Q: The most distinctive feature of this site is a glutamate whose neighbours are largely aromatic and greasy. Which proteins are involved?

A: The target is a bacterial cyclophilin-like domain-containing protein, and the binder is a 92-residue helical minibinder. Nobody has measured binding here: the structures and the effects described are both computed by a prediction model.

Target sequence: MSAACPAAAAEKLTITVTVAGKSFTIVLDDSVTTRALTARLPLELRMSDLNGNEKYAALGAPLPTRSERPGQIRAGDFMLFGDDCLVLFYETFPSAYSYTHLGRADDPEGLSQALGDGDVTVLFERKR
Starting binder sequence: QKSKEKRERKKKMSFEELKKDIEKEMEEIVKSFKKYLKEGDRIGITEARHKLKGAFDNILESNLSEEEKKKLAKIVPEVEEELDELEEEAKQ

Backbone model:
């Protein structure tokens, strides 16, 4: 049984998010969208705070989309709003909007603390 | 911390308080959007529209009744349409 699964399942698609000198991991979905995003890394973005529950930044160039309405956003969600706005959510709340799901932070609480108040510079990198 | 405190305060706003806050925010979004269109600032345009989403989320998260939320939320698609019209006019 185990011999029939040589799957490279140990190779999660992940990226590193660095905030204020601290590094966090986002586990990405495996999709056309996330492959397009990773092809543009590294990205250093000045992200703005919105509503005390998310940080966002526009890329200025579109990514492929597959928008779905999650109904509820969860702390640690990494999403694309529209076709070029990256969003790191750090609180859980209901939302009526559609997003393309990109992935999730594996330490949402730690990431939330590091993101802090206001605008923040976030470095997105491939994890080697 | 301050952002989380502001979020909690907004949840406690009365209908009239939240309405005034939303109307002020909509005016600022439209003003910014016009500026970004004039400058050709694609990033600013996207971020102005993202703030509009934020206003709707705030209404949903409020302690207002469902009837009050529906009444207040109508402003968001009206402003979205205004932004669409401005953007279309700028293409001429």
């Amino acid at each position: 049984m185990s011999a029939a699964c040589p799957a490279a399942a140990a190779e999660k698609l992940t990226i590193t998010v660095t905030v204020a000198g601290k590094s966090f991991t986002i586990v990405l979905d495996d999709s056309v969208t996330t492959r397009a995003l990773t092809a543009r890394l590294p990205l250093e973005l000045r992200m703005s705070d919105l509503n005390g529950n998310e940080k966002y930044a526009a890329l200025g160039a579109p990514l492929p989309t597959r928008s779905e309405r999650p109904g509820q956003i969860r702390a640690g969600d990494f999403m694309l709003f529209g076709d070029d706005c990256l969003v790191l959510f750090y609180e859980t709340f209901p939302s009526a909007y559609s997003y393309t799901h990109l992935g999730r932070a594996d330490d949402p609480e730690g990431l939330s603390q590091a993101l802090g108040d206001g605008d923040v510079t976030v470095l997105f990198e491939r994890k080697r | 911390q301050k952002s989380k405190e502001k979020r909690e305060r907004k949840k406690k706003m009365s209908f009239e308080e939240l309405k005034k806050d939303i109307e002020k925010e909509m005016e600022e979004i439209v003003k910014s959007f016009k500026k970004y269109l004039k400058e050709g600032d694609r990033i600013g345009i996207t971020e102005a529209r993202h703030k509009l989403k934020g206003a709707f989320d705030n209404i949903l998260e409020s302690n207002l009744s469902e009837e009050e939320k529906k009444k207040l939320a109508k402003i968001v698609p009206e402003v979205e349409e205004e932004l669409d019209e401005l953007e279309e006019e700028a293409k001429q």

Q: Where is that glutamate, and what meets it?

A: It is target E54, on a strand near the target's Y56, F81 and Y99. In the starting model, binder helix 3 approaches it with H50, which hydrogen-bonds to it, and K53, which forms a salt bridge. Binder helix 1 lies nearer target E91 and D117. The starting design is the first parent; after that, "the parent" means the best design so far.

Q: Take S3K+H50R. Binder S3, at the start of helix 1, hydrogen-bonds to target D117 through both side chain and backbone. Binder H50 also lies against the target's L50, Y56, F81 and C85. What's the effect on binding?

A: Negative, by a large predicted margin. R50 gains a salt bridge with target E54 and a hydrogen bond to Y99, but binder K53 loses its own salt bridge with E54. Two positive side chains probably compete for one acid. K3 reaches the backbone of target S112 and G116 instead of bonding to D117. The parent is unchanged.

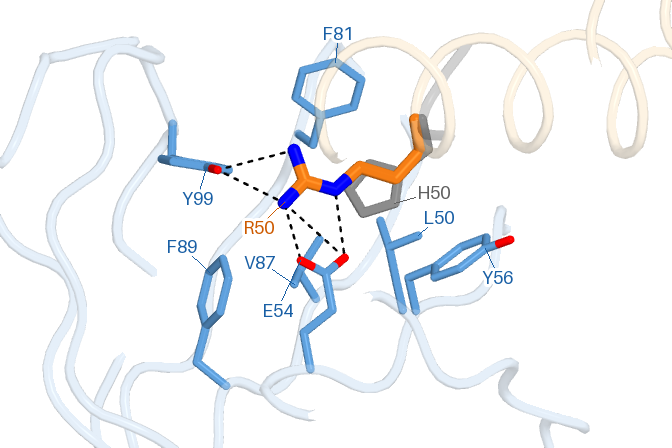
Close-up of H50R, with the old side chain in gray, the new one in orange and the target's L50, E54, Y56, F81, V87, F89 and Y99 in blue. Throughout, dashed lines are the polar contacts of just the one model drawn; the text goes by what most predictions agree on, which may be fewer bonds.

Q: Now H50M+F56H, both on helix 3. H50 has the contacts just described, and binder F56 lies against target A96 and Y97. Would you call the result a stronger or weaker binder?

A: Stronger, according to the prediction, by a clear margin. M50 gives up the bond to target E54 but still covers Y56, F81 and C85, a surface that probably suits an uncharged, greasy side chain. H56 keeps only Y97. The variant doesn't show which mutation helps. Both carry forward in the new parent.

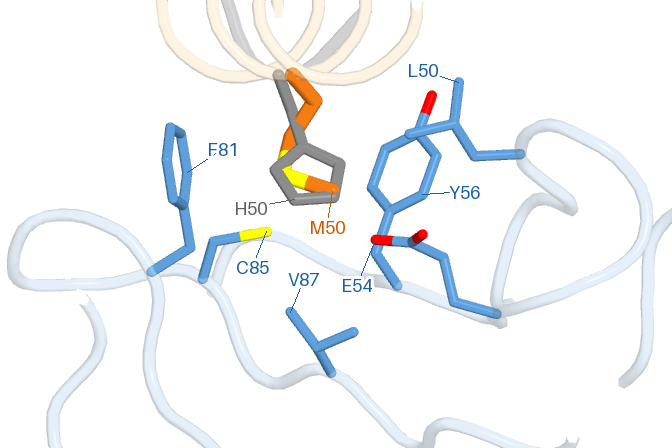
Close-up of H50M, with the target's L50, E54, Y56, F81, C85 and V87.

Q: Next is R7K+M50Y. Binder R7, on helix 1, has a salt bridge with target E91 and also touches N51 and N53. M50 covers the target's Y56, F81 and C85. How would you characterise the impact on the bound state?

A: The bound state is destabilised, the model predicts, though not drastically. Y50 actually gains contacts, including hydrogen bonds to target E54 and Y99. K7, however, has no steady contact, so the lost salt bridge with E91 is a plausible cause. The parent stays.

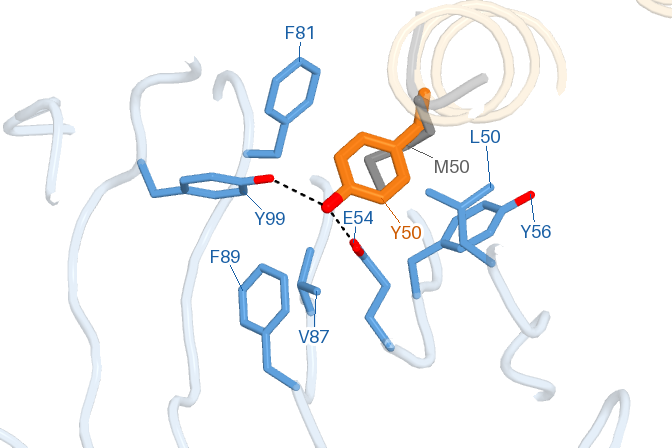
Close-up of M50Y, with the target's L50, E54, Y56, F81, V87, F89 and Y99.

Q: And R7Y+T46Y? R7 is as before, while binder T46, on helix 3, hydrogen-bonds to target D84 and sits against A58 and C85. What happens to binding in this variant?

A: It likely goes down, and by a lot. The model can't place the variant reliably, so there are no new contacts to interpret. Losing arginine's charge near target E91 and adding bulk at position 46 are both possible reasons. The parent stays.

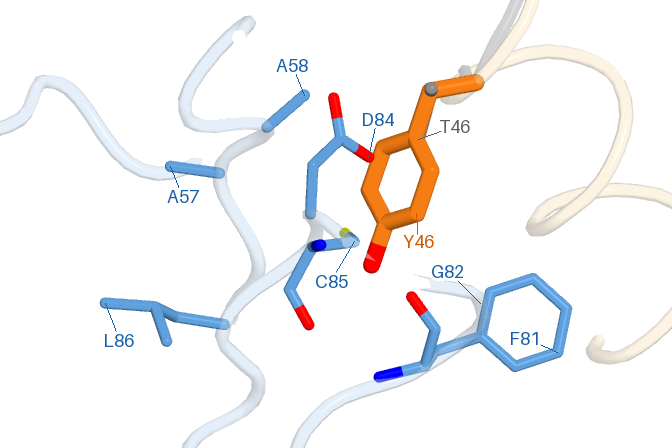
Close-up of T46Y, the variant laid onto the earlier design's pose, with the target's A57, A58, F81, G82, D84, C85 and L86.

Q: Consider D57E+E61Q, on helix 3. Binder D57 hydrogen-bonds to target S95 and touches F93, despite being near the like-charged E54. Binder E61 only grazes N53, T92, F93 and P94. What's the effect?

A: Negative, in the prediction, by a moderate step. E57 keeps the awkward closeness to target E54 but loses both S95 and F93, so the longer acid seems a poorer fit. Q61 still makes only light contact. The parent stays.

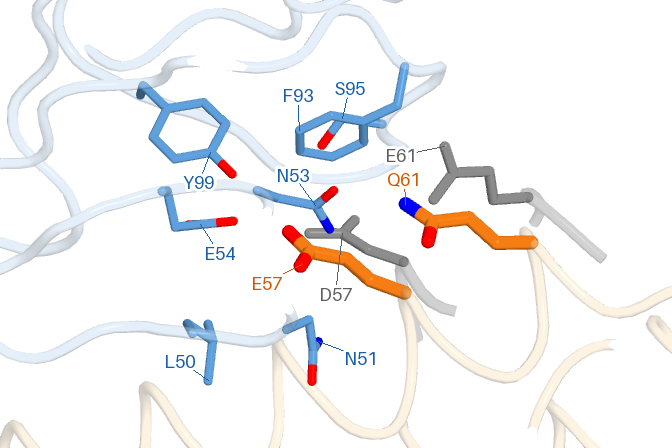
Close-up of D57E and E61Q, with the target's L50, N51, N53, E54, F93, S95 and Y99.

Q: What about E47P+D57F? Binder E47, on helix 3, sits against target Y56, and D57 is as before. Stronger or weaker?

A: Neither; the predicted binding is comparable to before. F57 loses the hydrogen bond to target S95 but lies against N51 and F93, and it no longer places a negative charge near E54. Those changes may offset each other. P47 only skims Y56. The parent stays.

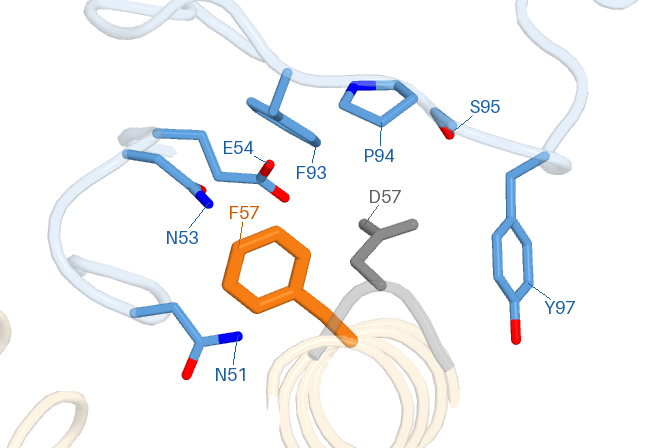
Close-up of D57F, with the target's N51, N53, E54, F93, P94, S95 and Y97.

Q: Then E61K+E80A. E61 makes its light contacts, and binder E80, on helix 4, hydrogen-bonds to target Y97. How is the bound state affected?

A: It is destabilised, by a plain margin in the prediction. K61 gains a hydrogen bond to target N53, but A80 has no steady contact, since alanine can't replace the bond to Y97. Binder S3 and K4 also lose polar contacts with D117 and E91, so the cause remains shared. The parent stays.

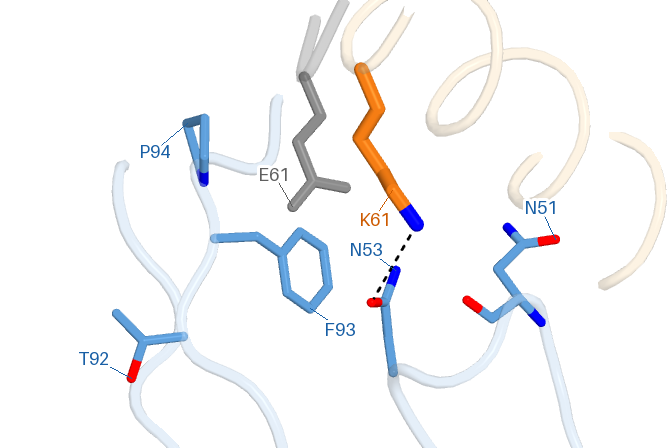
Close-up of E61K, with the target's N51, N53, T92, F93 and P94.

Q: Try I45L+M50E on helix 3. Binder I45 has no steady target contact, and M50 covers the target's Y56, F81 and C85. What happens to binding?

A: It likely goes down, by a large margin. Again the predicted pose is too uncertain to read contacts from. A negative side chain at position 50 would probably suit neither the greasy surface nor nearby target E54. The parent stays.

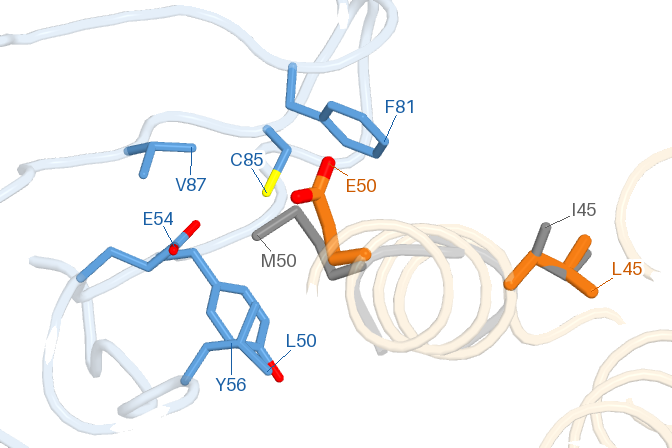
Close-up of M50E and I45L, the variant laid onto the earlier design's pose, with the target's L50, E54, Y56, F81, C85 and V87.

Q: Now K2N+P77E. Binder K2, in the loop before helix 1, lightly meets target D117. Binder P77, on helix 4, has no steady target contact. The effect?

A: Positive, by a clear predicted margin. N2 sits more firmly against target D117, while E77 still touches nothing steadily. The contacts don't fully explain the gain, and neither mutation can be given the credit. Both join H50M and F56H in the new parent.

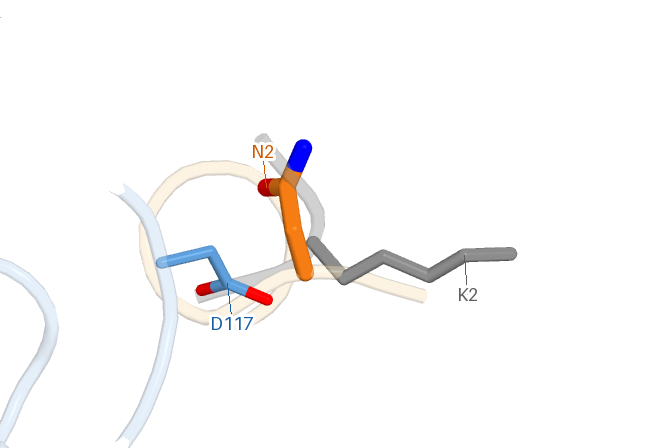
Close-up of K2N, with the target's D117.

Q: Next, K51E+E80M. Binder K51, on helix 3, skims target L50, and E80 both hydrogen-bonds to and lies against Y97. Stronger or weaker?

A: Weaker, by a large predicted margin. M80 still covers target Y97 but can't make the side-chain hydrogen bond, and E51 loses its slight contact. These changes look too small to account for the whole drop. The parent stays.

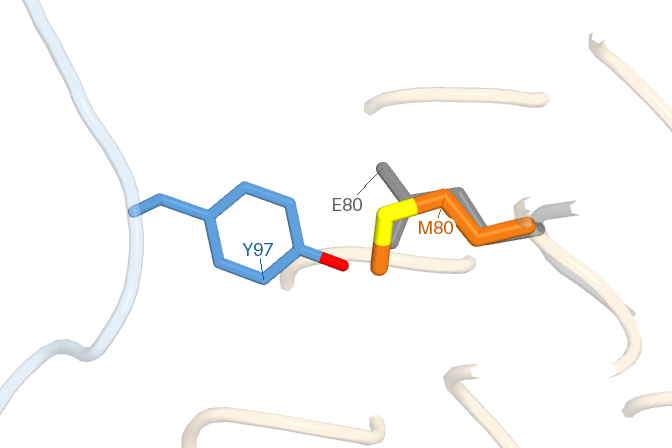
Close-up of E80M, with the target's Y97.

Q: D57P+E61Q returns to helix 3. D57 still bonds to target S95 and touches F93, and E61 makes light contacts. How would you characterise the impact?

A: The bound state is strongly destabilised, the model predicts. P57 keeps target F93 but loses S95, and Q61 only brushes F93 and P94. Proline often disrupts a helix, which may explain why this falls further than D57E did alongside the same E61Q, though the parents differ. The parent stays.

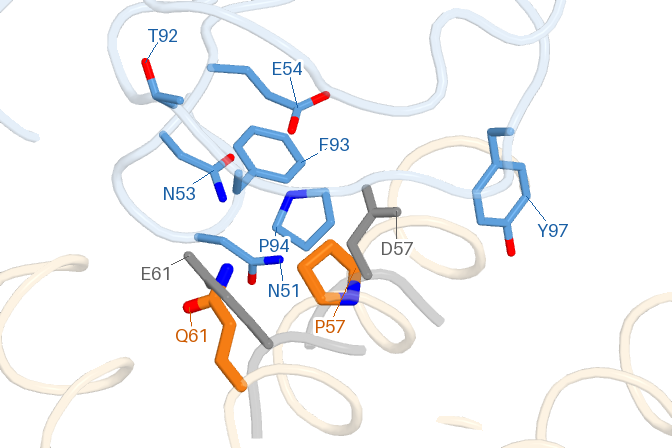
Close-up of D57P and E61Q, with the target's N51, N53, E54, T92, F93, P94 and Y97.

Q: What of R42S+K53M, also on helix 3? Binder R42 grazes target G60. K53 has a salt bridge with E54, a hydrogen bond to Y99, and contact with F81, Y97 and Y99. What happens to binding?

A: It likely drops a long way. M53 still covers target F81, Y97 and Y99, but loses both polar links. The uncompensated charge on E54 is a likely reason. S42 grazes G60 much as before. The parent stays.

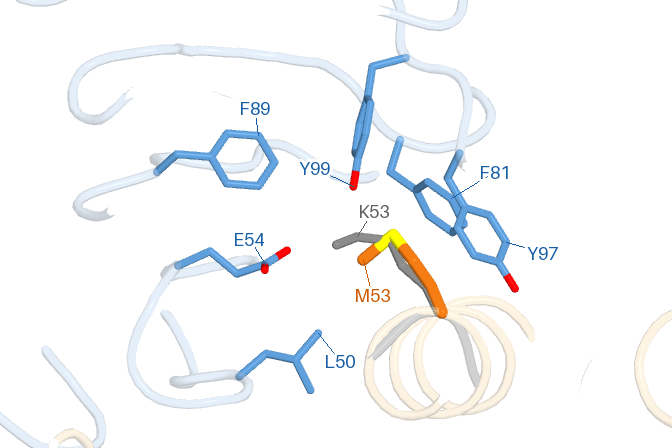
Close-up of K53M, with the target's L50, E54, F81, F89, Y97 and Y99.

Q: Could a charge at 50 replace the one at 53? M50R+K53G tests that pairing; M50 covers Y56, F81 and C85 on the target, and K53 is as just described. The effect?

A: Negative, with a large predicted loss. R50 does form a salt bridge with target E54 and a hydrogen bond to Y99, but G53 hardly meets Y97. Glycine has no side chain to cover the aromatics, a probable cost that the arginine doesn't make up. The parent stays.

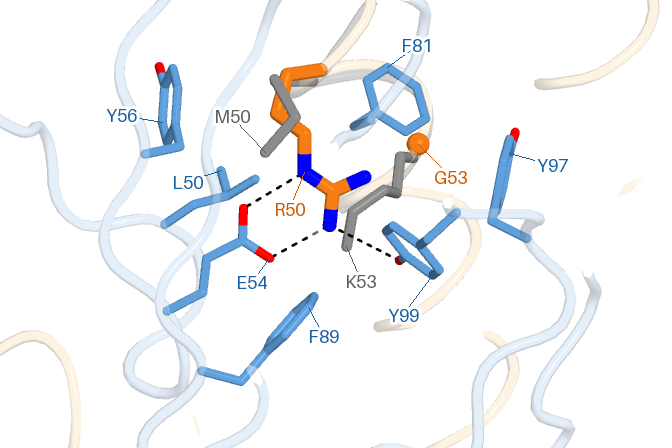
Close-up of M50R and K53G, with the target's L50, E54, Y56, F81, F89, Y97 and Y99.

Q: Next, E47I+D57S. In this parent E47 only skims target Y56, while D57 bonds to S95 and touches F93. Stronger or weaker?

A: Weaker, by a large predicted margin. I47 skims target Y56 just as lightly. S57 makes only faint contact with N51 and F93, and its shorter side chain loses the bond to S95, a likely part of the problem. The parent stays.

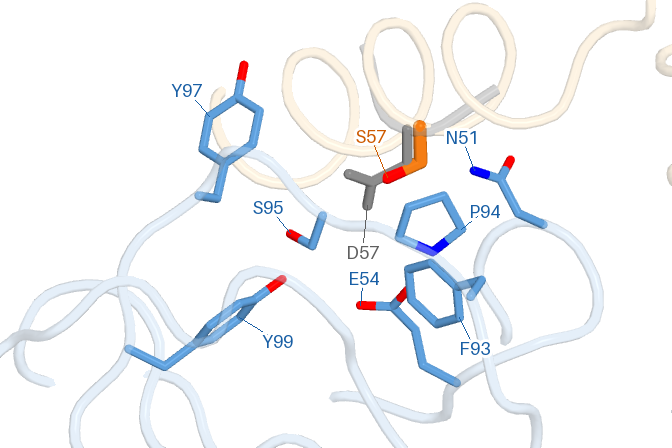
Close-up of D57S, with the target's N51, E54, F93, P94, S95, Y97 and Y99.

Q: L52I+E80D makes two conservative swaps. Binder L52, on helix 3, brushes target Y97, and E80 hydrogen-bonds to and lies against Y97. How is the bound state affected?

A: It is essentially unaltered in the prediction. D80 keeps the hydrogen bond to target Y97, probably because it keeps the acid group, and I52 brushes Y97 as before. The parent stays.

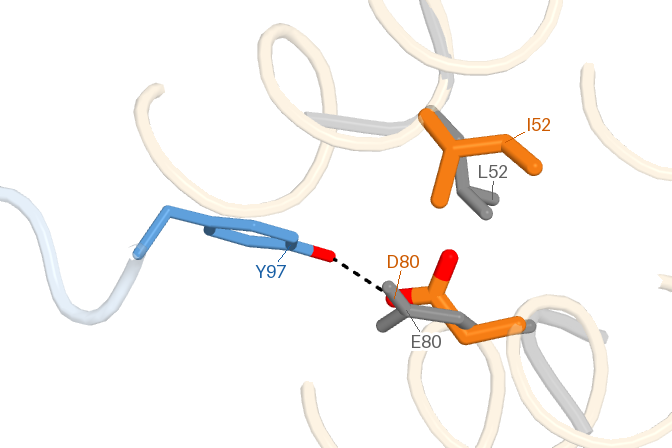
Close-up of E80D and L52I, with the target's Y97.

Q: And N2S+K53V? Binder N2 sits against target D117, and K53 has its links to E54 and Y99 as well as its aromatic contacts. What happens to binding?

A: It likely goes down, by a plain margin. V53 still covers target F81 and Y97 but, being uncharged, can't pair with E54. S2 meets D117 only lightly. The parent stays.

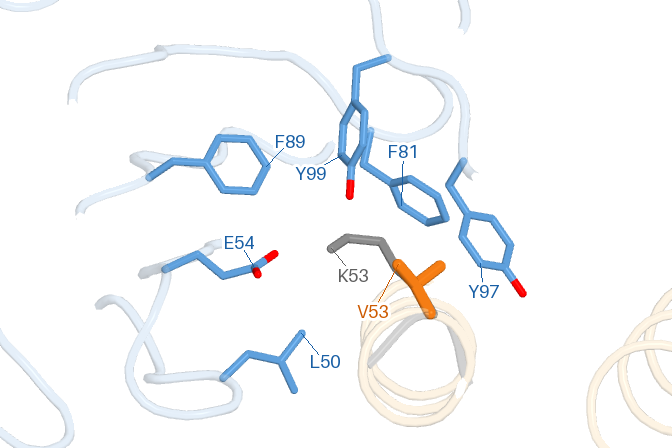
Close-up of K53V, with the target's L50, E54, F81, F89, Y97 and Y99.

Q: Then S3K+G54S. S3 now hydrogen-bonds to target D49 and D117, with a backbone bond to D117 too. Binder G54, on helix 3, makes a backbone hydrogen bond to N51. The effect?

A: Negative, and strongly so in the prediction. S54 keeps the backbone bond and adds a side-chain bond to target N51. K3 loses its bonds to D49 and D117 and comes near the like-charged K55, which may hurt. The parent stays.

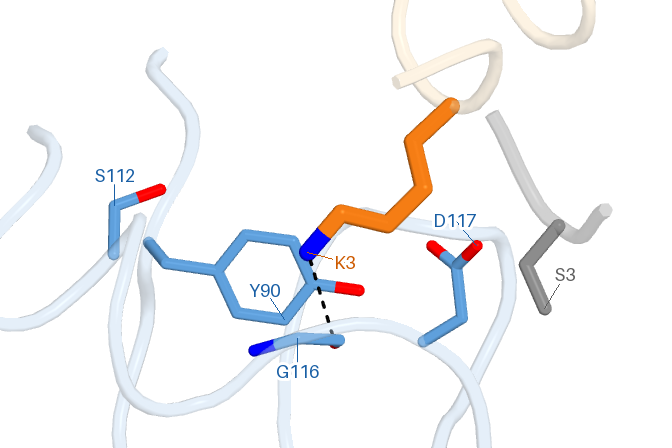
Close-up of S3K, the old binder laid onto the new pose, with the target's Y90, S112, G116 and D117.

Q: S3K+M50R pairs the same lysine with an arginine at 50. S3 has the bonds just listed, and M50 covers the target's Y56, F81 and C85. Stronger or weaker?

A: Weaker, by a large predicted margin. R50 forms a salt bridge with target E54, this time with K53 still present, but loses C85. K3 again gives up D49 and D117. Crowded positive charge near E54 may contribute. The parent stays.

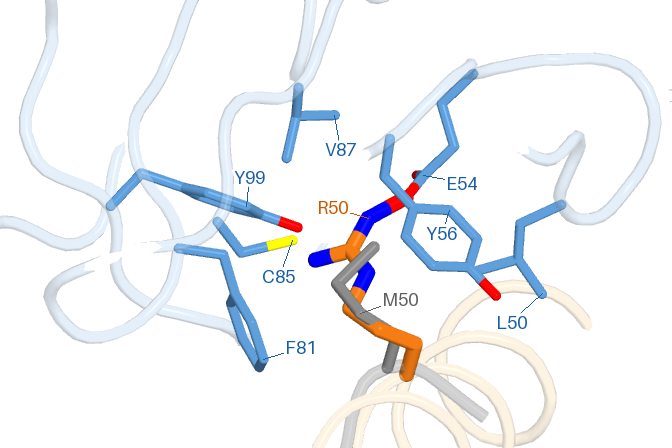
Close-up of M50R, with the target's L50, E54, Y56, F81, C85, V87 and Y99.

Q: Finally, S3K+N58D. S3 is as before, and binder N58, on helix 3, hydrogen-bonds to target N51. How would you characterise the impact?

A: The bound state is destabilised, by a plain predicted margin. D58 keeps its bond to target N51. K3 keeps the backbone bond to D117 but loses the serine side chain's bonds to D49 and D117, a plausible reason for the loss. The parent stays.

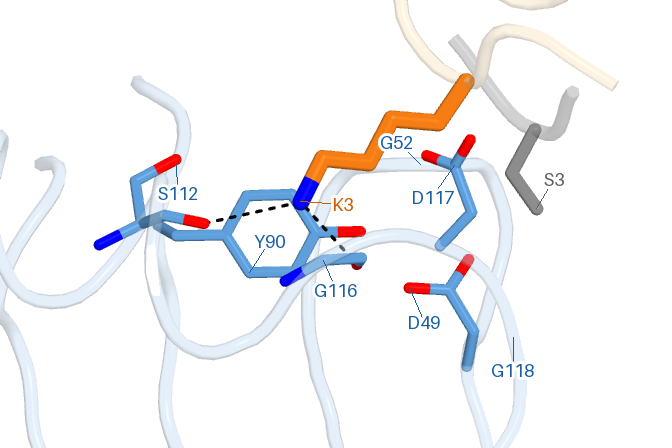
Close-up of S3K, with the target's D49, G52, Y90, S112, G116, D117 and G118.

Q: Which design finishes best?

A: The start plus K2N+H50M+F56H+P77E, predicted to be far better than the starting design.

Best binder sequence: QNSKEKRERKKKMSFEELKKDIEKEMEEIVKSFKKYLKEGDRIGITEARMKLKGAHDNILESNLSEEEKKKLAKIVEEVEEELDELEEEAKQ

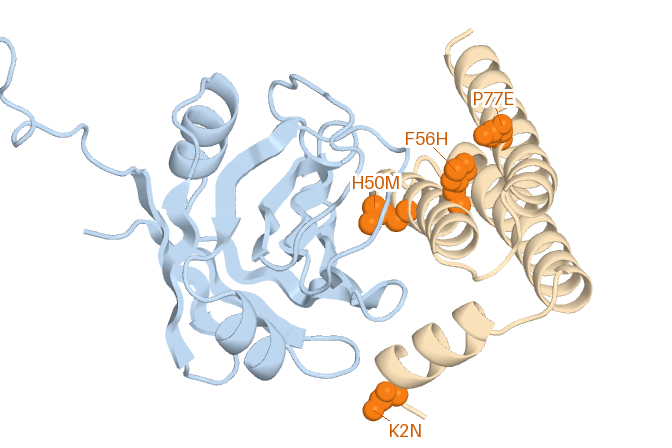
The whole final complex, with the target in pale blue, the binder in pale orange and the side chains that differ from the start as orange spheres.

Q: What does this target want from a binder?

A: Every variant carries two mutations, so these lessons are leanings. On helix 3, the predictions favor a greasy, uncharged side chain at 50, over the target's Y56, F81 and C85; methionine is the best tried, and the variants with arginine, glutamate or tyrosine there all fall. At 53 they favor lysine, which pairs with target E54 while covering aromatics; methionine, valine and glycine all come with losses.

At 57, aspartate's bond to target S95 seems useful. Phenylalanine may serve as well, whereas glutamate, serine and proline accompany losses. At 80, on helix 4, an acid that can hydrogen-bond to target Y97 looks best: aspartate holds level, but alanine and methionine don't.

On helix 1, the predictions favor a small serine at 3, beside target D49 and D117, since every variant with lysine there falls. They also favor arginine at 7, facing target E91. Avoid stacking positive charges around E54, or trading a polar link for greasy contact alone at 53 or 80.